Changing a nanobody against a helix-turn-helix protein

The target is a helix-turn-helix domain-containing protein from Megamonas hypermegale, possibly just one domain of it.

Target sequence: MIHKIDNKALGTKISCFRRLKGYTQAQLAERTGVSLSYIAKIESGLVSNCVSLPVVNDIAKELDISIDDLVDSNKKIIMG

Starting nanobody, numbered sequentially along the chain: QVQLVESGGGLVQAGGSLKVSCAASGRTSGIVDTAWFRQAPGKEREFVSGIYLGDIEIYADSVKGRFTISRDNTKNTVSLQMDSLKPEDTAVYYCAADVNAAGRGNLLKNFDYWGQGTQVTVSS

Structure prediction before any mutation:
């Protein structure tokens, strides 16, 4: 079964993990090589197409998490 | 422009339960994140649990499986159900809320609004 990724859900997950890492959107953009405006669009769910896998992977690596953490429908996160 | 009031604190024996609540008033429609922190005497304030945009729940490892955060948007209230309480959970519990998630660097410390706190005391 192909699970369709909701851009809004993905963006919300990215925002949460970014903030857990202690980064501003600008810091995440700088460290991943993605424009600040694109990070803002991603986090708000306003991208018109799917976020590319390379971009999602770069974000996950920078936040020290897996791609699965970002795309999993699980809404409970344990720190630690 | 937002006021937060905690309630539900008190004295409870180890193994017991308490529910603390955070009621928001004022311009509450802009609140996107609400979190609970706690501070024991002589210790740094620490993150306990938060509920964020998209109803994502985050828990500190020390409270996983024992605490449950919930949000009631009709009452502008966020509650923390605390079960299996231990003396180590004794602290002042603070509610915090944020209206702008985009520019925040440290989700665990920097919130726009803070309540005055409610004391939770767990006796052995």
């Amino acid at each position: 079964m192909i699970h369709k990724i909701d851009n809004k859900a993905l963006g919300t997950k990215i925002s949460c993990f970014r903030r857990l890492k202690g980064y501003t959107q600008a810091q995440l953009a700088e460290r991943t090589g993605v424009s600040l405006s694109y990070i803002a669009k991603i986090e708000s769910g306003l991208v018109s197409n799917c976020v590319s896998l390379p971009v999602v992977n770069d974000i996950a690596k920078e936040l020290d998490i897996s791609i699965d953490d970002l795309v999993d429908s699980n809404k409970k996160i344990i720190m630690g | 422009q937002v006021q937060l009031v905690e309630s539900g604190g008190g004295l409870v024996q180890a193994g017991g339960s308490l529910k603390v609540s955070c009621a928001a008033s004022g311009r509450t429609s802009g609140i996107v994140d609400t979190a609970w922190f706690r501070q024991a005497p002589g210790k740094e304030r620490e993150f306990v649990s938060g509920i964020y945009l998209g109803d994502i729940e985050i828990y500190a490892d020390s409270v996983k499986g024992r605490f449950t955060i919930s949000r009631d948007n009709t009452k502008n209230t966020v509650s923390l159900q605390m079960d299996s309480l231990k003396p180590e959970d004794t602290a002042v519990y603070y509610c915090a809320a944020d209206v702008n998630a985009a520019g925040r660097g440290n989700l665990l410390k920097n919130f726009d609004y803070w309540g005055q706190g409610t004391q939770v005391t767990v006796s052995s």

All structures and shifts in binding described here were computed, not measured.

The G54L variant was predicted to bind far less tightly than the starting design, our first reference. Gly54 in the binder's CDR2 loop had hydrogen-bonded through its backbone to target Lys75, and with leucine the model found no reliable placement. The loop may need glycine's small size or flexibility.

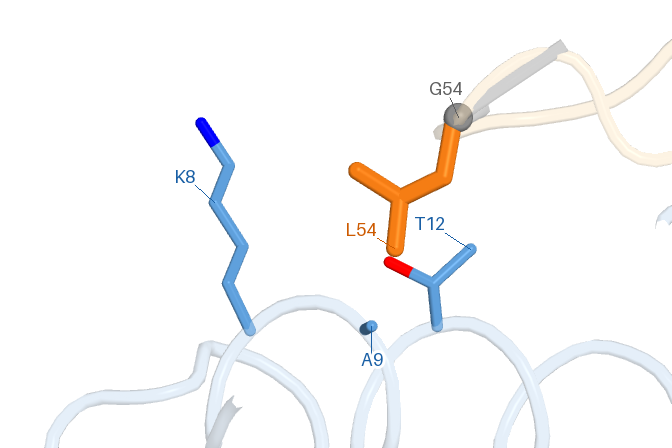
G54L laid onto the earlier design's pose near target Lys8, Ala9 and Thr12, with the old side chain gray, the new one orange and target residues blue. Each close-up shows one of several predicted models, with close polar atoms joined by dashes; the discussion ignores those that don't recur across predictions.

Under A101G/N106D, predicted affinity went down. Both CDR3 residues had only grazed target Arg19, with Asn106 also brushing Gly22. The variant's binding geometry was uncertain, and such faint contacts don't explain the loss.

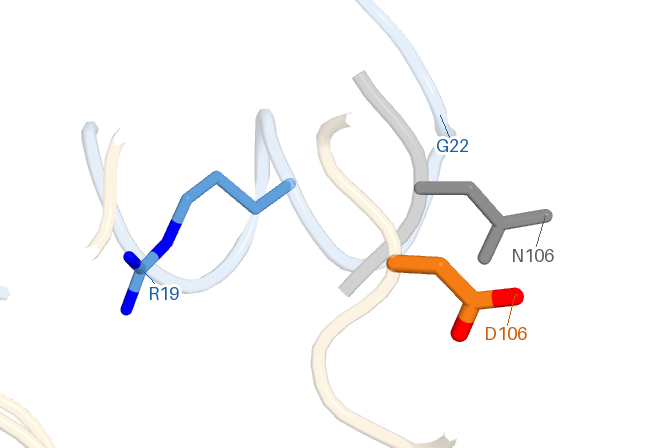
N106D beside target Arg19 and Gly22.

Following G54L/D98E/A102G, the modelled complex was much less stable. In CDR3, Asp98 had formed a salt bridge with target Arg19, while Ala102 had no lasting contact. No clear arrangement emerged, and since G54L had been damaging alone, this said little about its companions.

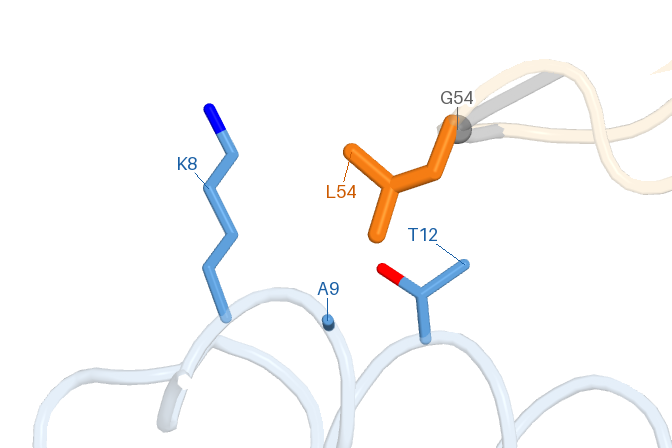
G54L laid onto the earlier design's pose near target Lys8, Ala9 and Thr12.

The I58W/Y59Q variant was predicted to bind much more weakly than the reference and could not be placed reliably. In CDR2, Ile58 had rested against target Leu20, Ile77 and Met79. Tyr59 had lain against target Ile78 and made backbone hydrogen bonds with Ile77 and Met79, as paired strands do. Tryptophan may have crowded the site, or glutamine may have covered Ile78 poorly.

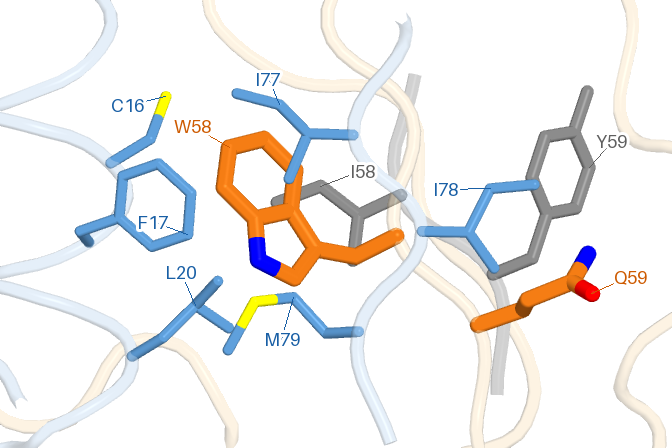
I58W/Y59Q with target Cys16, Phe17, Leu20, Ile77, Ile78 and Met79.

Under L108F, computed affinity fell sharply. Leu108 in CDR3 had nestled against target Leu20 and Met79, and the variant had no dependable docking position. Phenylalanine is also hydrophobic, but its broad, rigid ring may not have fitted the loop as it then stood.

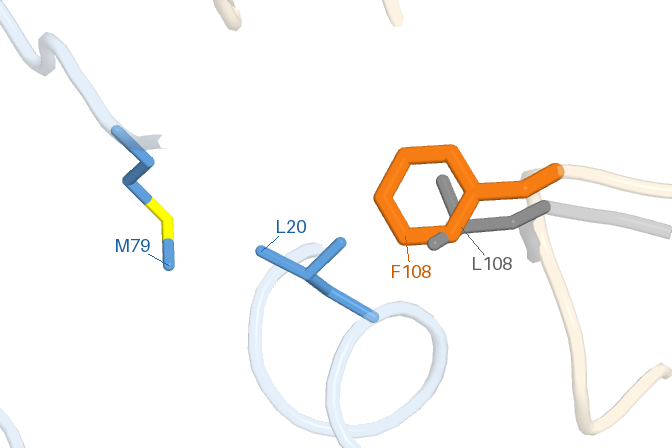
L108F beside target Leu20 and Met79.

Following A102G/L108F/F111L, the modelled complex was far more stable, and this variant became the reference. The CDR3 changes themselves touched little: Gly102 grazed target Arg18 and Gln25, Phe108 gave up leucine's packing and just brushed Arg19, and position 111 still had no steady contact.

Elsewhere, binder Tyr52 gained a hydrogen bond to target Ser15 and packing against Ser15 and Arg19, although Gly54 and Ile58 lost contacts. Since L108F alone had hurt, one or both of its companions probably let the loops settle differently.

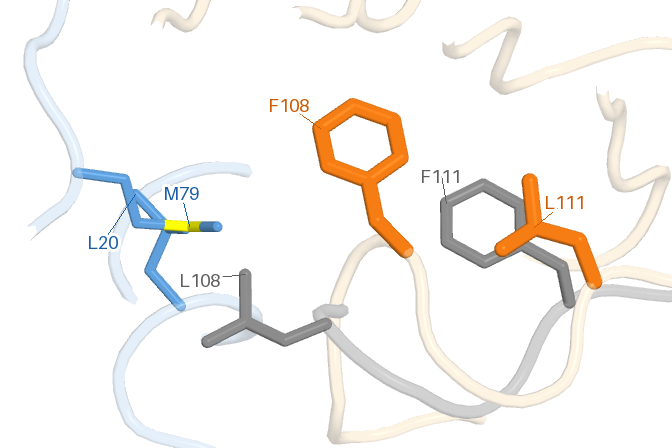
L108F/F111L with target Leu20 and Met79.

The I58V/A101V/L107V variant was predicted to bind far less tightly than the new reference, with no trustworthy placement. Binder Ile58 had contacted target Cys16 and Met79, and Ala101 had skimmed Arg18 and Arg19. Leu107 in CDR3 had lain against target Arg19 and Leu20, with a backbone hydrogen bond to Arg19. The shorter valines at 58 and 107 may have left gaps.

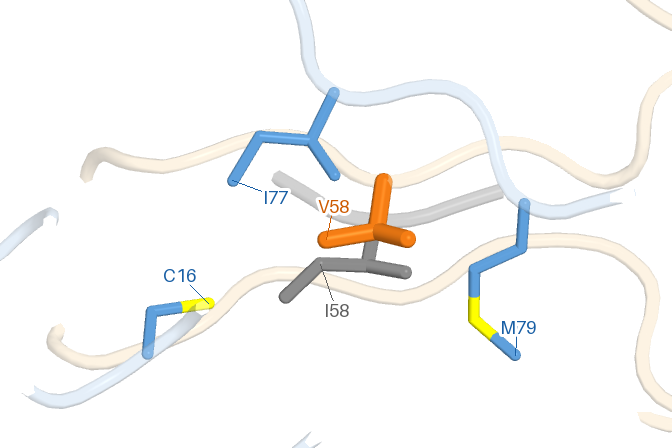
I58V near target Cys16, Ile77 and Met79.

Under E57V, predicted affinity dropped steeply, leaving the binding geometry unresolved. Glu57 in CDR2 had paired its backbone with target Lys75 and Ile77 while resting against Lys76. Valine can make the same backbone bonds, so the long, acidic side chain probably mattered beside these lysines.

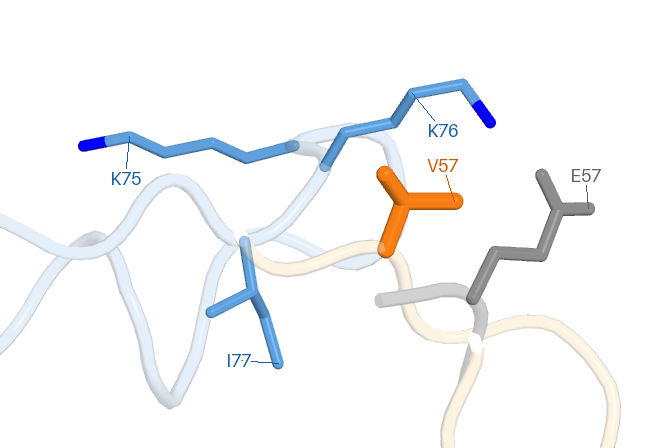
E57V with target Lys75, Lys76 and Ile77.

Following Y59W/G105I/L107Q, the complex was computed to be much less stable and had no well-defined arrangement. Binder Tyr59 had covered target Lys76 and Ile78, and Gly105 in CDR3 had lightly touched Arg18, Arg19 and Gly22 through Thr24. Isoleucine could have crowded that close approach, while polar glutamine seems a poor substitute for Leu107 against target Leu20.

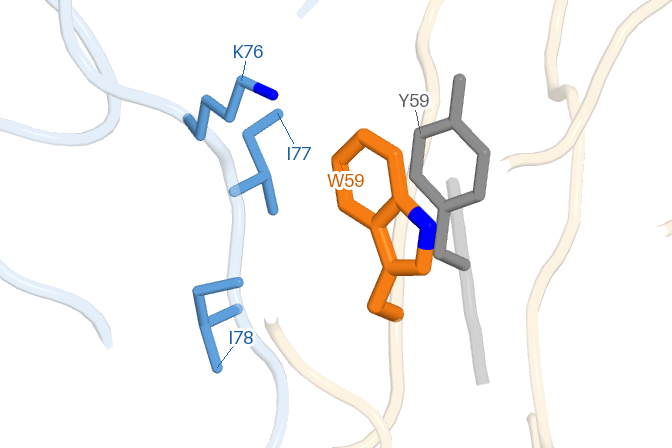
Y59W beside target Lys76, Ile77 and Ile78.

The G102S/L107Y variant was predicted to bind much more weakly than the reference and could not be docked convincingly. Binder Gly102 had made only glancing contacts, whereas Leu107 had sat against target Arg19 and Leu20. Tyrosine may be too large there, though serine could also have restricted the loop.

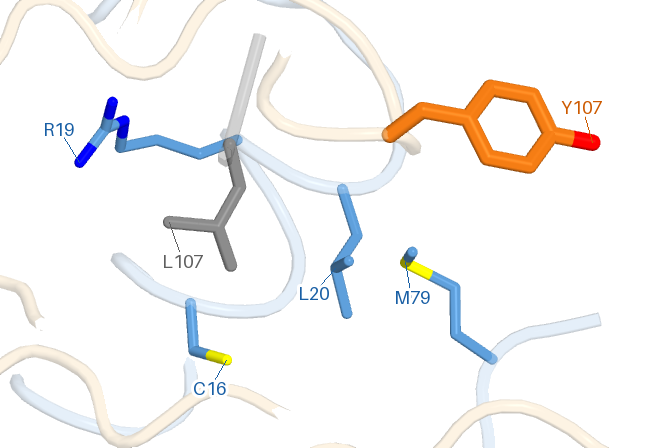
L107Y laid onto the earlier design's pose near target Cys16, Arg19, Leu20 and Met79.

Under Y59W/R104L, computed affinity declined. Binder Trp59 kept the strand pairing and the contact with target Lys76 but lost Ile78. Arg104 in CDR3 had made a backbone hydrogen bond to target Arg18, despite lying near the similarly charged Arg19, and leucine made no lasting contact. Binder Asp55 also lost a salt bridge to target Lys75, and Glu57 lost its backbone bond to that residue.

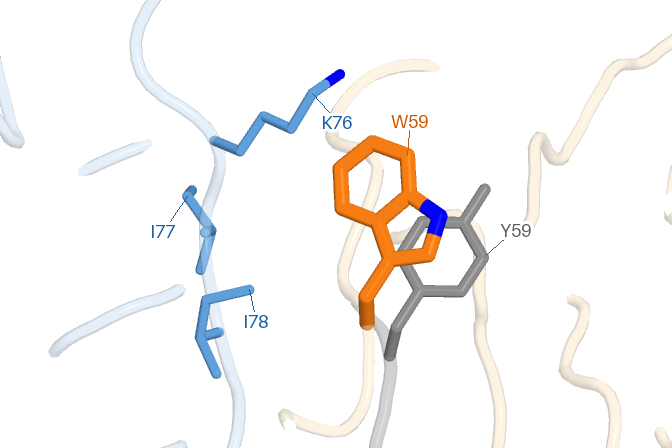
Y59W with target Lys76, Ile77 and Ile78.

Following Y59W/R104E, the modelled complex was about as stable as the reference, which stayed in place. Binder Trp59 behaved as before, but Glu104 formed a salt bridge with target Arg18, rested on Thr24 and hydrogen-bonded to the Gln25 backbone. The same bonds to target Lys75 were lost, along with binder Asp33's salt bridge to Arg19. With Trp59 common to both variants, glutamate appeared to suit this positive patch better than leucine.

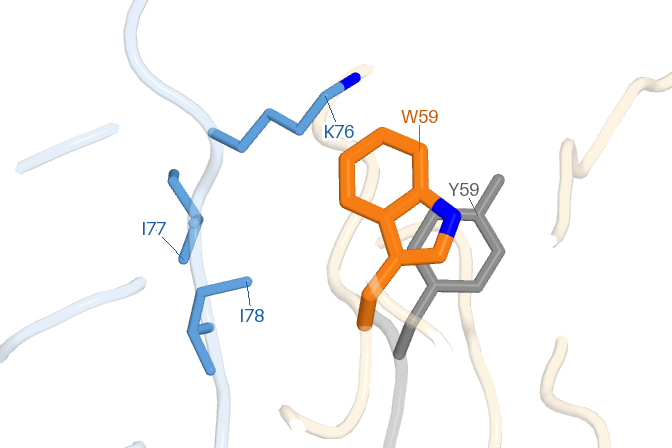
Y59W next to target Lys76, Ile77 and Ile78.

The N106Y variant was predicted to bind about as tightly as the reference and was not kept. Binder Asn106 had made a backbone hydrogen bond to target Arg19. Tyrosine instead lay against Leu20 and Gly22 and hydrogen-bonded to the Leu20 backbone. Binder Gly105 picked up a bond to Arg19 while Asp98 lost its salt bridge, so gains and losses may have cancelled.

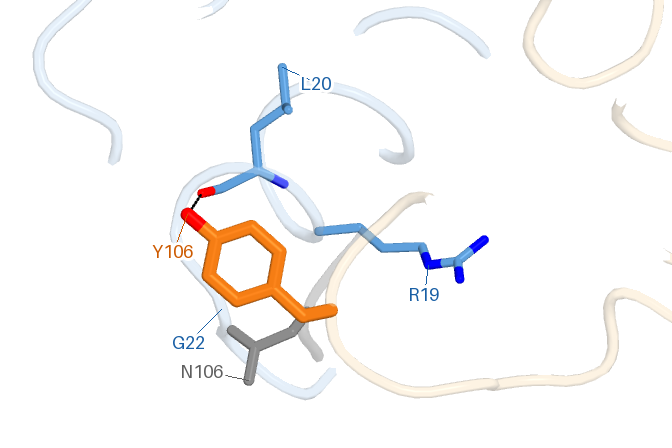
N106Y with target Arg19, Leu20 and Gly22.

Under I58L/G102L/L107K, predicted affinity fell a long way, and no reliable placement remained. The changes reshaped the binder side chain against target Cys16 and Met79, added bulk near Arg18, and put a positive charge beside Arg19. Repulsion from Lys107 is plausible, but its effect was not isolated.

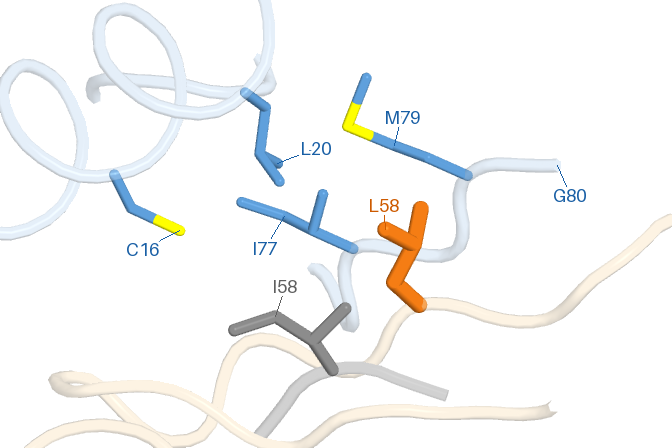
I58L near target Cys16, Leu20, Ile77, Met79 and Gly80.

Following D98E/N106D, the modelled complex was more stable, making this the new reference. Binder Glu98 preserved the salt bridge with target Arg19, Asp106 bonded to Arg19 backbone to backbone, and Gly103 gained a backbone bond with Gln25. Extra negative charge and glutamate's longer reach may suit this arginine-rich surface. Each change had appeared in an earlier losing combination, so context seems to matter.

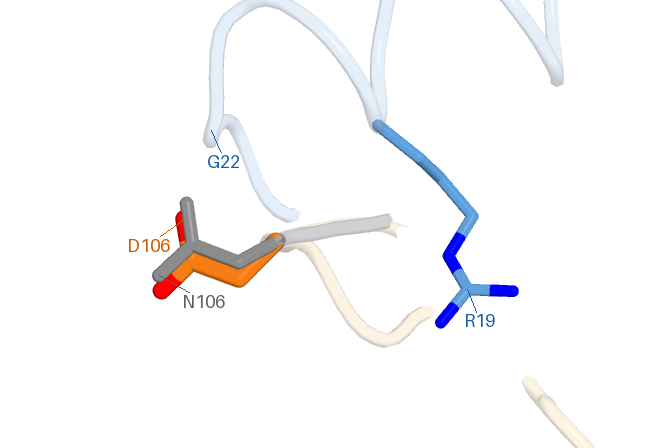
N106D beside target Arg19 and Gly22.

The Y52I variant was predicted to bind far less tightly than the reference. Tyr52 in CDR2 had spread across target Ser15, Cys16 and Arg19 and hydrogen-bonded to Ser15. Isoleucine, lacking both ring and hydroxyl, reached only Cys16. Nearby, binder Leu53 lost its packing against target Thr12, and Asp55 its salt bridge with Lys75.

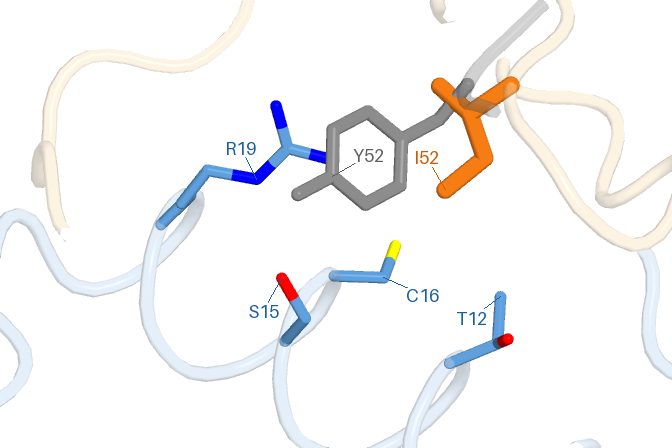
Y52I with target Thr12, Ser15, Cys16 and Arg19.

Under D33F, computed affinity went up, and the variant became the reference. Asp33 in CDR1 had formed a salt bridge with target Arg19, whereas phenylalanine made no steady target contact. However, binder Ile58 regained target Leu20, Phe108 settled against Leu20 and Met79, and Arg104 was no longer close to the charge of Arg19. The ring may have helped indirectly by organizing the loops, outweighing the lost salt bridge and backbone bonds lost at binder Gly103 and Asp106.

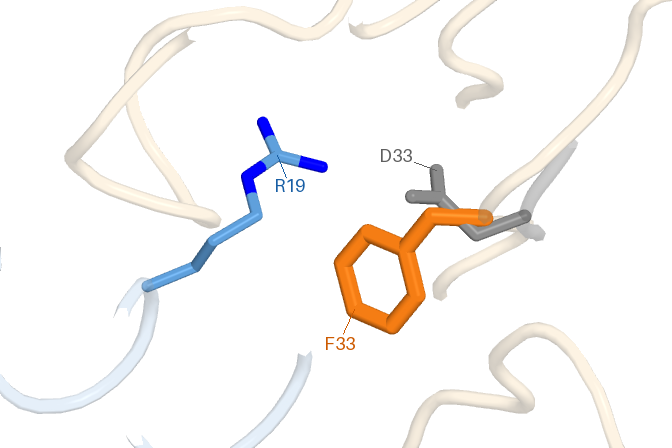
D33F near target Arg19.

Following Y52K/L53R, the predicted complex was much less stable, with no clear binding geometry. Binder Tyr52 had covered target Thr12, Ser15, Cys16 and Arg19, while Leu53 only grazed Thr12. Losing the ring and its bond to Ser15 probably hurt, as may adding positive charge near Arg19.

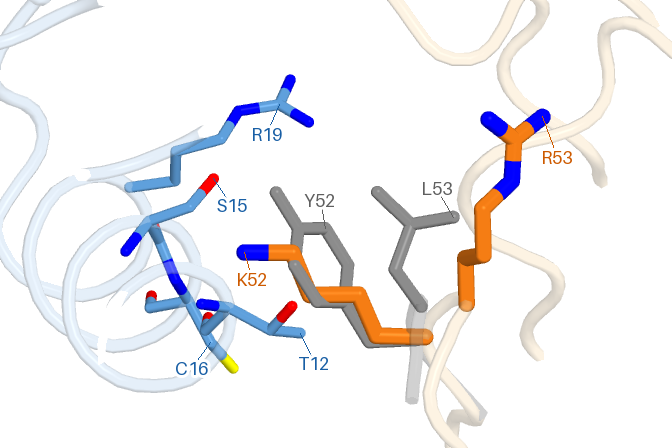
Y52K/L53R laid onto the earlier design's pose near target Thr12, Ser15, Cys16 and Arg19.

The best design carried D33F/D98E/A102G/N106D/L108F/F111L. It was predicted to bind far more tightly than the starting nanobody, with a confidently modelled interface.

Final sequence: QVQLVESGGGLVQAGGSLKVSCAASGRTSGIVFTAWFRQAPGKEREFVSGIYLGDIEIYADSVKGRFTISRDNTKNTVSLQMDSLKPEDTAVYYCAAEVNAGGRGDLFKNLDYWGQGTQVTVSS

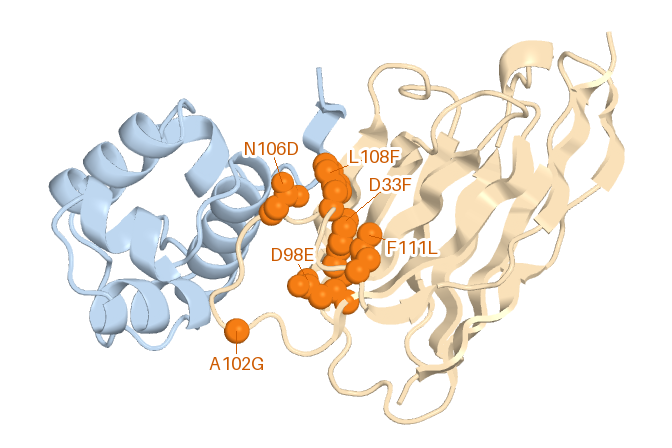
The final complex, with the target pale blue, the binder pale orange and side chains that differ from the start as orange spheres.

For this target, the predictions favor a binder that pairs its backbone with the stretch from Lys75 to Met79, here through Glu57, Tyr59 and Asp61. They also favor glycine at binder position 54 and tyrosine at 52, whose ring and hydroxyl fit the target helix around Ser15. The target's hydrophobic Cys16, Leu20, Ile77 and Met79 are covered by binder Phe47, Ile56, Ile58, Leu107 and Phe108. Around target Arg18 and Arg19, the models favor an acidic side chain at binder position 98 and backbone hydrogen bonds from CDR3. Phenylalanine at binder position 33 appears to help indirectly.

The changes to avoid, by these predictions, are bulk at binder position 54, loss of the Tyr52 ring or the Glu57 side chain, and probably new positive charge near target Arg19. Ile58 and Leu107 are best left alone, since every variant replacing them fared far worse, though none changed either by itself. Phe108 was favored only once Gly102 and Leu111 accompanied it, so a change that scores poorly alone may still belong in a combination.